# Nanobody substitutions against a ribosomal protein L7ae-like target

The target was the 50S ribosomal protein L7ae-like protein from Clostridia.

Target sequence: MQPDLQDVQFFVGLKQSTEAIKNGTAKKAYIANDADDHIRLPFVALCNEKGVPLEFCETKEKLGKDFGISVCAACAVILK

Starting nanobody, numbered sequentially along the chain: QVQLQESGGGLVQAGGSLRLSCAASGSTSGINVMGWYRQAPGKEREFVAGILGVIYTVYADSVKGRFTISRDNDTVYLQMNSLKPEDTAVYYCAAGEGGYGPGDKITIYWGQGTQVTVSS

Here is the predicted structure of the unmutated complex.
Amino acid sequence: MQPDLQDVQFFVGLKQSTEAIKNGTAKKAYIANDADDHIRLPFVALCNEKGVPLEFCETKEKLGKDFGISVCAACAVILK
Amino acid sequence: QVQLQESGGGLVQAGGSLRLSCAASGSTSGINVMGWYRQAPGKEREFVAGILGVIYTVYADSVKGRFTISRDNDTVYLQMNSLKPEDTAVYYCAAGEGGYGPGDKITIYWGQGTQVTVSS
């Protein structure tokens, strides 16, 4: 099926991003290098375990801006 | 409350290039997707390219490898290379709010369009 702007879906934030990774709906994940270790380390481990490609972003501010939102984000995913 | 203004259309020979621009103004803080659609005479409007924030791009199969979408703040660009007569259409900028996961409603704003004509 041809993509459409209405078909671009994503989650921002730990809870929904983690759920998407665990249930196999995450296409790619993103994590900020300055996210708290208690968030960042388990998130990286989960992505490795589930085989979800993971990109590291320099800061939470940049990750938020890269996703087009006005707030900082520790992690995010693009959905399949 | 979002206005989109396209520019950069025109007449070009087949094999040539054009760069379209679209600036969003107004209440733009909620816009997280932007993109381009096109409509040729007698045809339905079709998706061309989209970008989420600045991080994730998608393209229609018919333009992959020839068109490149990019974004700088509230301005989205479409670099169109290797143009064909089939690319002749009115190109519409689109911007969207929302879309956080399955079932979320997304609001789409539209520009007025810019004509691209590719002569053989």

Every structure and binding outcome described here came from computation, and none was measured.

## The CDR loops along the target's surface

Let's begin with Gly50→Leu, in the binder's CDR2, which was predicted to come out behind the parent sequence. The glycine had only grazed target Leu5. Leucine might seem a natural partner for that hydrophobic residue, but the variant could not be placed reliably on the target, so its contacts offered no explanation.

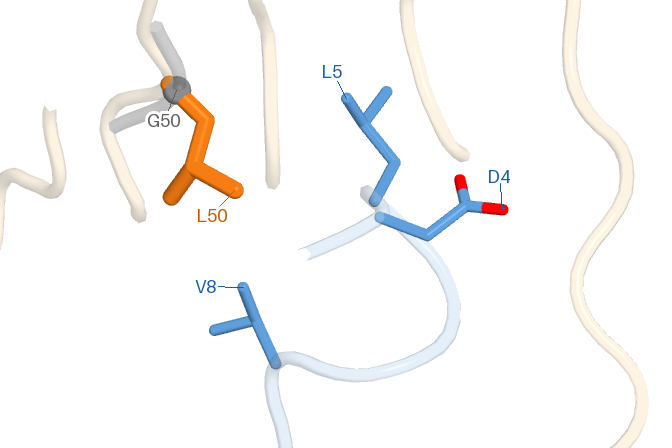
Gly50→Leu near target Asp4, Leu5 and Val8, with the old side chain gray, the new one orange and the target's residues blue, as in all the close-ups. These views use one predicted model apiece and draw its polar contacts as dashes; only those that persist from model to model count as bonds in the text.

The Leu52→Glu variant, also in CDR2, was expected to leave the binder less able to bind. Leucine had rested against target Val8, Phe10 and Phe67, and with glutamate the binding position became uncertain. Burying a charge among such oily groups is costly, which may have contributed.

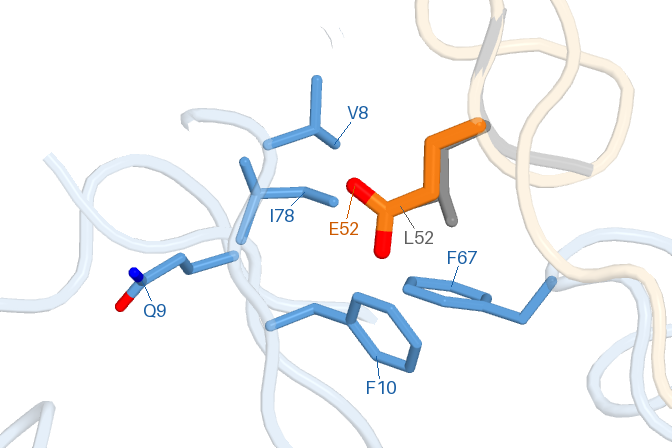
Leu52→Glu laid onto the earlier design's pose, with target Val8, Gln9, Phe10, Phe67 and Ile78.

For Pro102→Lys, in CDR3, the computed engagement was comparable to that of the parent sequence. Proline had lain against target Phe11 and Leu79, whereas lysine only brushed those two and Gln9. Close packing here was apparently not essential, and we kept the proline.

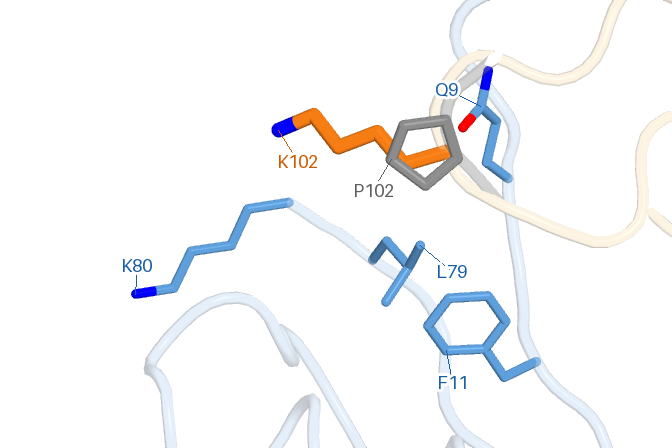
Pro102→Lys beside target Gln9, Phe11, Leu79 and Lys80.

Gly99→Ala, in the same loop, was predicted to come out level with the parent sequence. The glycine had skimmed target Val8, Gln9 and Phe10, while alanine made no consistent contact. Binder Leu52 picked up target Ile78, but with no net benefit the substitution was set aside.

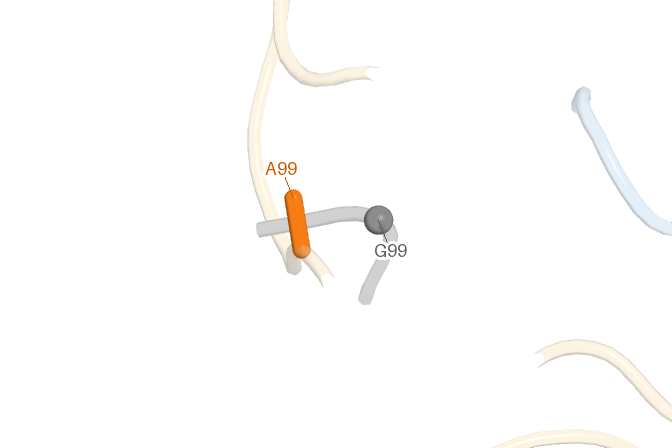
Gly99→Ala, with no target residue close enough to be drawn.

Val33→Ala in CDR1, together with Tyr56→Gly in CDR2, was expected to leave the binder less able to bind. Valine had touched target Val8, and tyrosine had hydrogen-bonded to target Lys27 while leaning on Ile78. With both side chains cut back, no trustworthy complex emerged. We could not tell which loss mattered more.

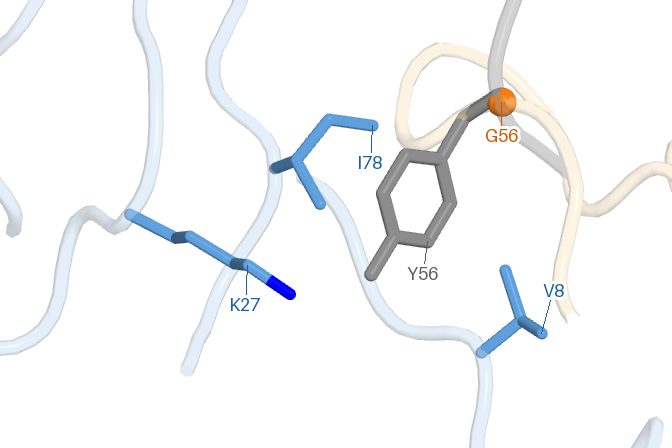
Tyr56→Gly laid onto the earlier design's pose, with target Val8, Lys27 and Ile78.

With Leu52→Phe, modelled engagement was reduced relative to the parent sequence. Phenylalanine preserved the hydrophobic character that had suited target Val8, Phe10 and Phe67, yet this variant also lacked a well-defined binding position. Charge could therefore not be the whole story at position 52, and I would infer that shape mattered too.

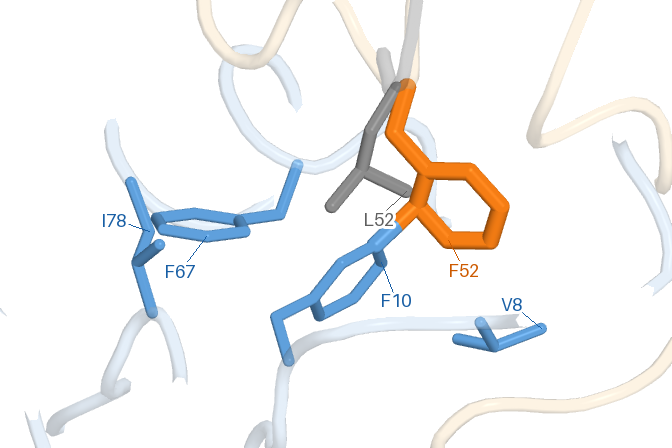
Leu52→Phe among target Val8, Phe10, Phe67 and Ile78.

## The binder's surface opposite target Leu5

Gly35→Ala, at the end of CDR1, was predicted to fall behind the parent sequence. The glycine had been in faint contact with target Leu5. Alanine added only a methyl group, but the placement of the binder became unreliable.

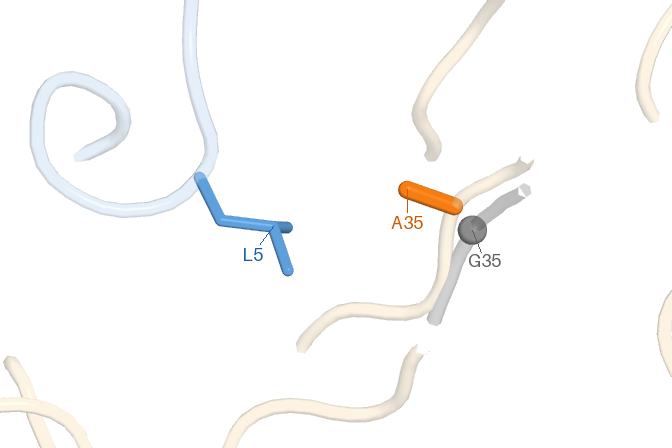
Gly35→Ala beside target Leu5.

The Gly35→Gln variant was expected to be less able to bind than the parent sequence. Its longer, polar side chain gave no dependable complex in place of glycine's light touch on target Leu5. Since both replacements fared poorly, this position may have had little room for a side chain. The starting nanobody remained the parent.

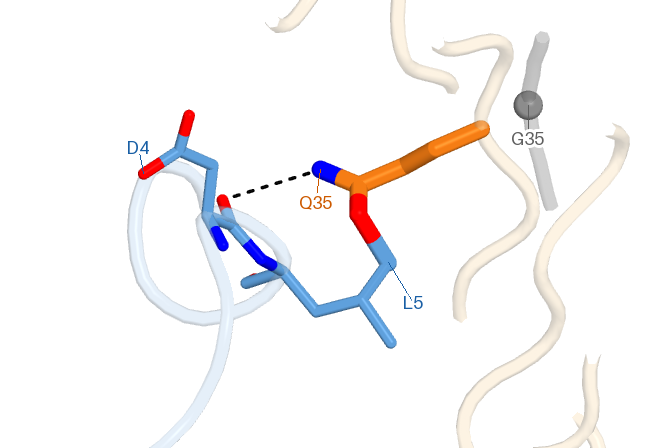
Gly35→Gln near target Asp4 and Leu5.

## The target's Lys62–Phe67 helix and the hydrophobic face nearby

For Val54→Asp, in CDR2, predicted engagement was greatly improved. Valine had sat against target Asp66 and shared a backbone-to-backbone hydrogen bond with it. Aspartate formed a salt bridge with Lys62 on the same target helix, although it also brought its negative charge close to Asp66.

Elsewhere, binder Asn32 settled against target Phe67, framework Asn73 hydrogen-bonded to target Lys65, and binder Tyr100 hydrogen-bonded to the backbone of target Gly68. The salt bridge and these additions plausibly outweighed the repulsion. This variant became the parent sequence.

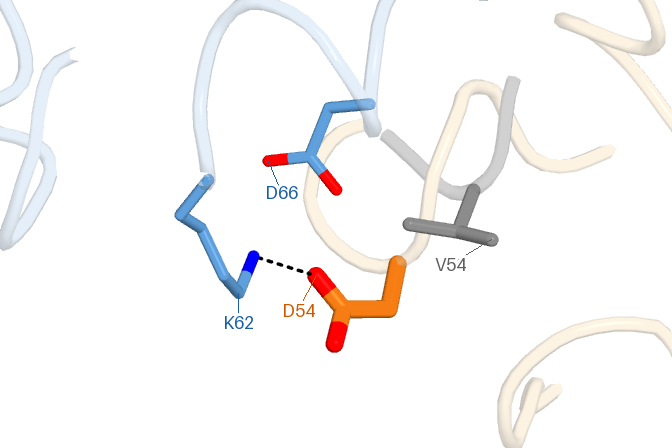
Val54→Asp with target Lys62 and Asp66.

Gly98→Tyr, in CDR3, was predicted to come out far behind that new parent. Glycine had made only glancing contact with target Phe10. You might imagine two aromatic rings pairing up, but the variant found no convincing position on the target. Perhaps the bulky ring could not be accommodated.

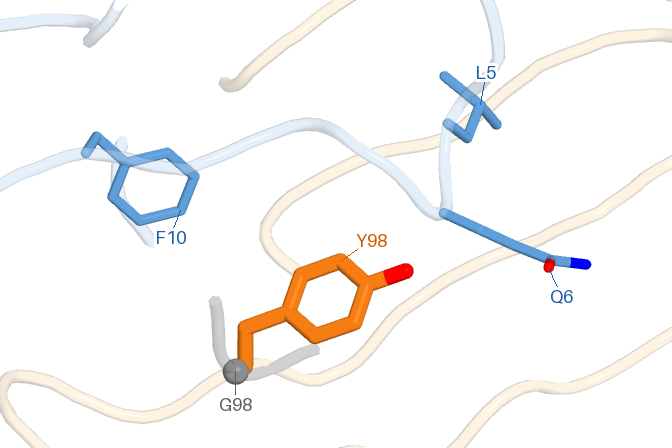
Gly98→Tyr laid onto the earlier design's pose, with target Leu5, Gln6 and Phe10.

The variant combining Gly50→Leu and Val58→Ile, both in CDR2, was expected to be better able to bind. Where glycine had scarcely reached target Leu5, leucine now nestled against both Leu5 and Val8. Isoleucine kept valine's contact with target Pro3. Both substitutions entered the parent sequence.

Recall that Gly50→Leu alone had been unfavorable in the starting nanobody. This time Asp54 and Ile58 were present, and either might have helped the leucine to fit. Val58→Ile was never tried alone, so the credit belonged to the pair in this background.

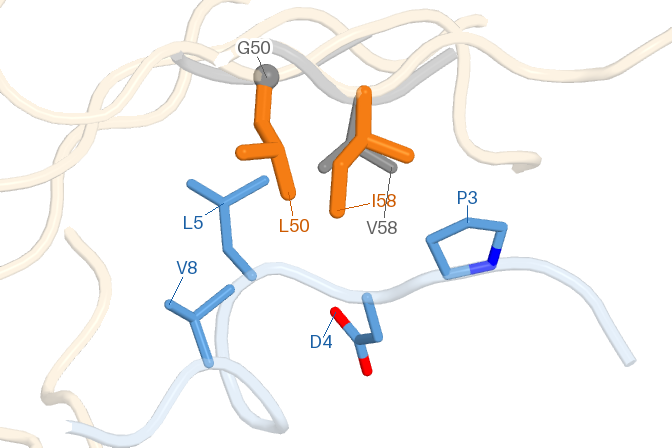
Gly50→Leu and Val58→Ile with target Pro3, Asp4, Leu5 and Val8.

With Leu52→His, computed engagement was sharply reduced. In this parent, the leucine lay against target Phe10, Phe67 and Ile78, and histidine left the complex poorly defined. An acid, a hydrophobic ring and a polar ring had now all fallen short, suggesting that the site favored leucine's combination of modest size and nonpolar character.

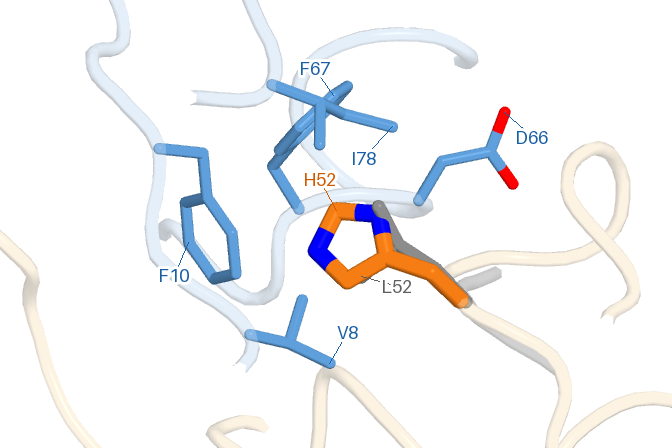
Leu52→His laid onto the earlier design's pose, with target Val8, Phe10, Asp66, Phe67 and Ile78.

## CDR3 and the target's N-terminal segment

Pro102→Gly was predicted to come out behind the parent sequence. Proline's packing against target Phe11 and Leu79 gave way to marginal contact with Gln9 and Phe11. Binder Leu52 also lost target Ile78, binder Tyr100 lost target Val12, and binder Gly101 lost a backbone hydrogen bond to target Gln9. Lysine had been tolerated here in the starting nanobody, so the trouble may have been glycine's flexibility more than the missing ring.

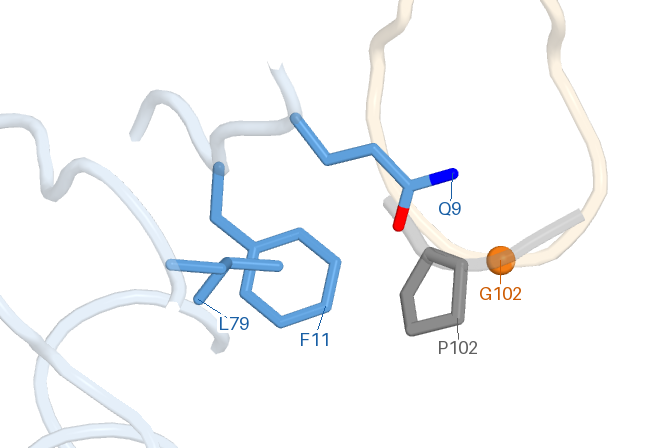
Pro102→Gly near target Gln9, Phe11 and Leu79.

The Gly96→Arg variant, at the base of CDR3, was expected to leave the binder better able to bind. Glycine had made no lasting contact. Arginine lay along target Leu5 and hydrogen-bonded to the backbone of both Leu5 and Val8. Its long stem and hydrogen-donating tip suit a surface that offers hydrophobic side chains beside backbone carbonyls, which may explain the gain.

Binder Val33 and Ile106 gained contact with target Val8 and Gln6, respectively. In exchange, binder Phe47, Leu52 and Tyr56 gave up contact with target Leu5, Ile78 and Lys28, respectively. Arg96 was carried forward into the parent sequence.

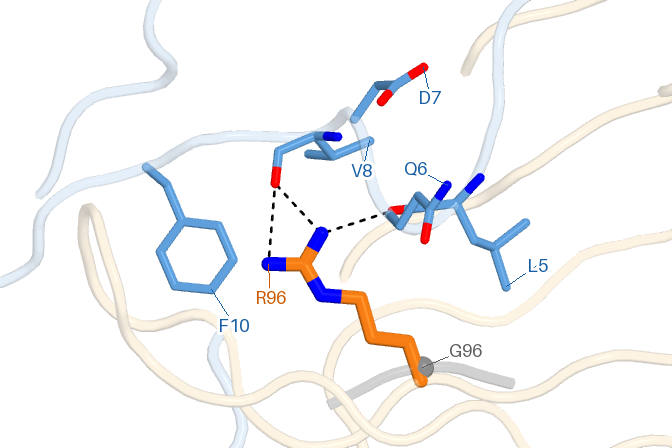
Gly96→Arg with target Leu5, Gln6, Asp7, Val8 and Phe10.

## CDR2 and the loops on either side

For Leu50→Ile with Tyr56→Ala, modelled engagement was greatly reduced relative to the parent sequence. Isoleucine, which branches closer to the backbone than leucine, kept target Leu5 but lost Val8. Alanine gave up tyrosine's hydrogen bond to target Lys27 and only brushed Tyr30 and Ile78. A new contact between binder Ile108 and target Leu5 did not compensate. Both variants lacking Tyr56 had fared poorly, but each carried a second substitution, so the tyrosine's own contribution remained unproven.

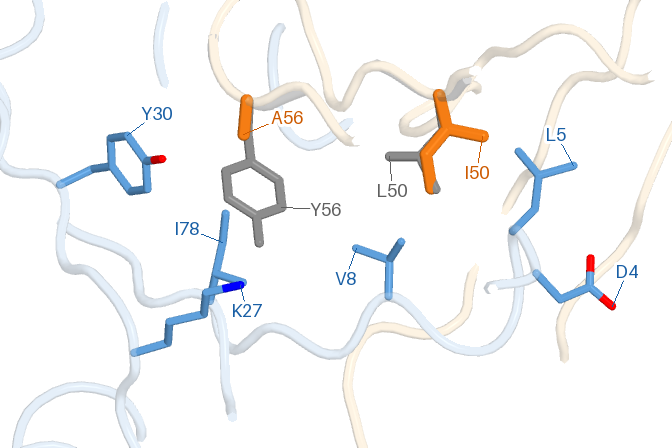
Leu50→Ile and Tyr56→Ala with target Asp4, Leu5, Val8, Lys27, Tyr30 and Ile78.

Gly53→Tyr, in CDR2, was predicted to land far behind the parent sequence. Glycine had shared a backbone-to-backbone hydrogen bond with target Asp66, and tyrosine instead spread across target Phe10, Asp66, Phe67 and Gly68. Binder Asn32 lost target Phe10 and Phe67, while binder Leu52 traded target Phe67 for Val8. The ring seemed to win its contacts by displacing its neighbors, a reminder that a side chain can touch more of the target while the interface as a whole suffers.

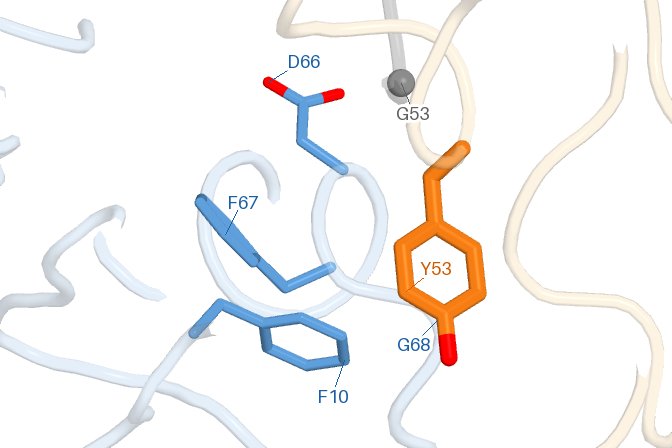
Gly53→Tyr with target Phe10, Asp66, Phe67 and Gly68.

The Gly30→Ser variant, in CDR1, was expected to be about as able to bind as the parent sequence. Both residues merely grazed target Gly68, as one might expect at the rim of an interface. Binder Tyr100 added a hydrogen bond to the backbone of target Phe67, but the parent sequence stayed unchanged.

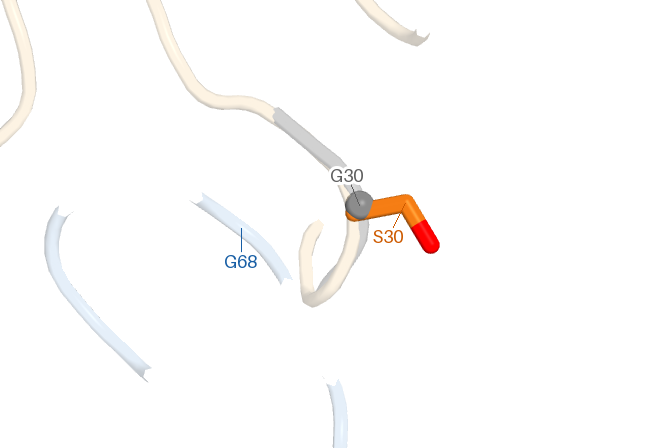
Gly30→Ser near target Gly68.

With Gly98→Glu, predicted engagement was comparable to that of the parent sequence. Glycine had no stable contact in this background, and glutamate only skimmed target Phe10. Binder Val33 lost target Val8, and binder Tyr100 lost target Phe10 and Ile69, with little overall effect. A flexible side chain may have fitted where tyrosine's ring had not, although the parents differed. The substitution was not retained.

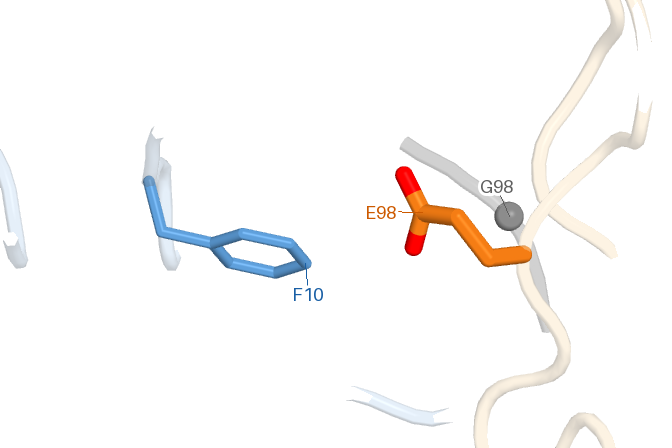
Gly98→Glu beside target Phe10.

## The interface as a whole

The best design carried Gly50→Leu, Val54→Asp, Val58→Ile and Gly96→Arg. It was predicted to bind far better than the starting nanobody, with a confidently modelled interface.

Its sequence was: QVQLQESGGGLVQAGGSLRLSCAASGSTSGINVMGWYRQAPGKEREFVALILGDIYTIYADSVKGRFTISRDNDTVYLQMNSLKPEDTAVYYCAAREGGYGPGDKITIYWGQGTQVTVSS

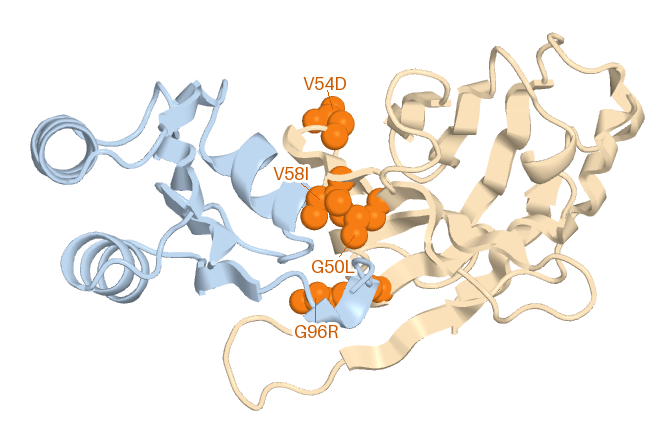
The whole final complex, with the target pale blue, the binder pale orange and the side chains that differ from the start as orange spheres.

So what did this target want? On its hydrophobic face, the predictions favored aliphatic side chains of the right shape. Binder Leu52 met target Phe10 and Phe67, while binder Leu50 covered target Leu5 and Val8, having arrived together with Ile58 against target Pro3.

Around that face, they favored well-placed polar groups: an acid at binder position 54 to pair with target Lys62, and an arginine at 96 to reach the backbone of target Leu5 and Val8. Binder Tyr56 hydrogen-bonded to target Lys27 and looked worth keeping. Binder Tyr37 and Tyr100 also combined packing with hydrogen bonds, near target Leu5 and Gly68 respectively, though neither was varied.

The predictions argued against replacing binder Leu52 with an acid or a ring, adding a side chain at 35, putting tyrosine at 53 or 98, or putting glycine at 102. Modest substitutions at 30 and 99 made little difference. Overall, they favored keeping glycine where space seemed tight, and adding side chains that reached the target while leaving most neighboring contacts in place.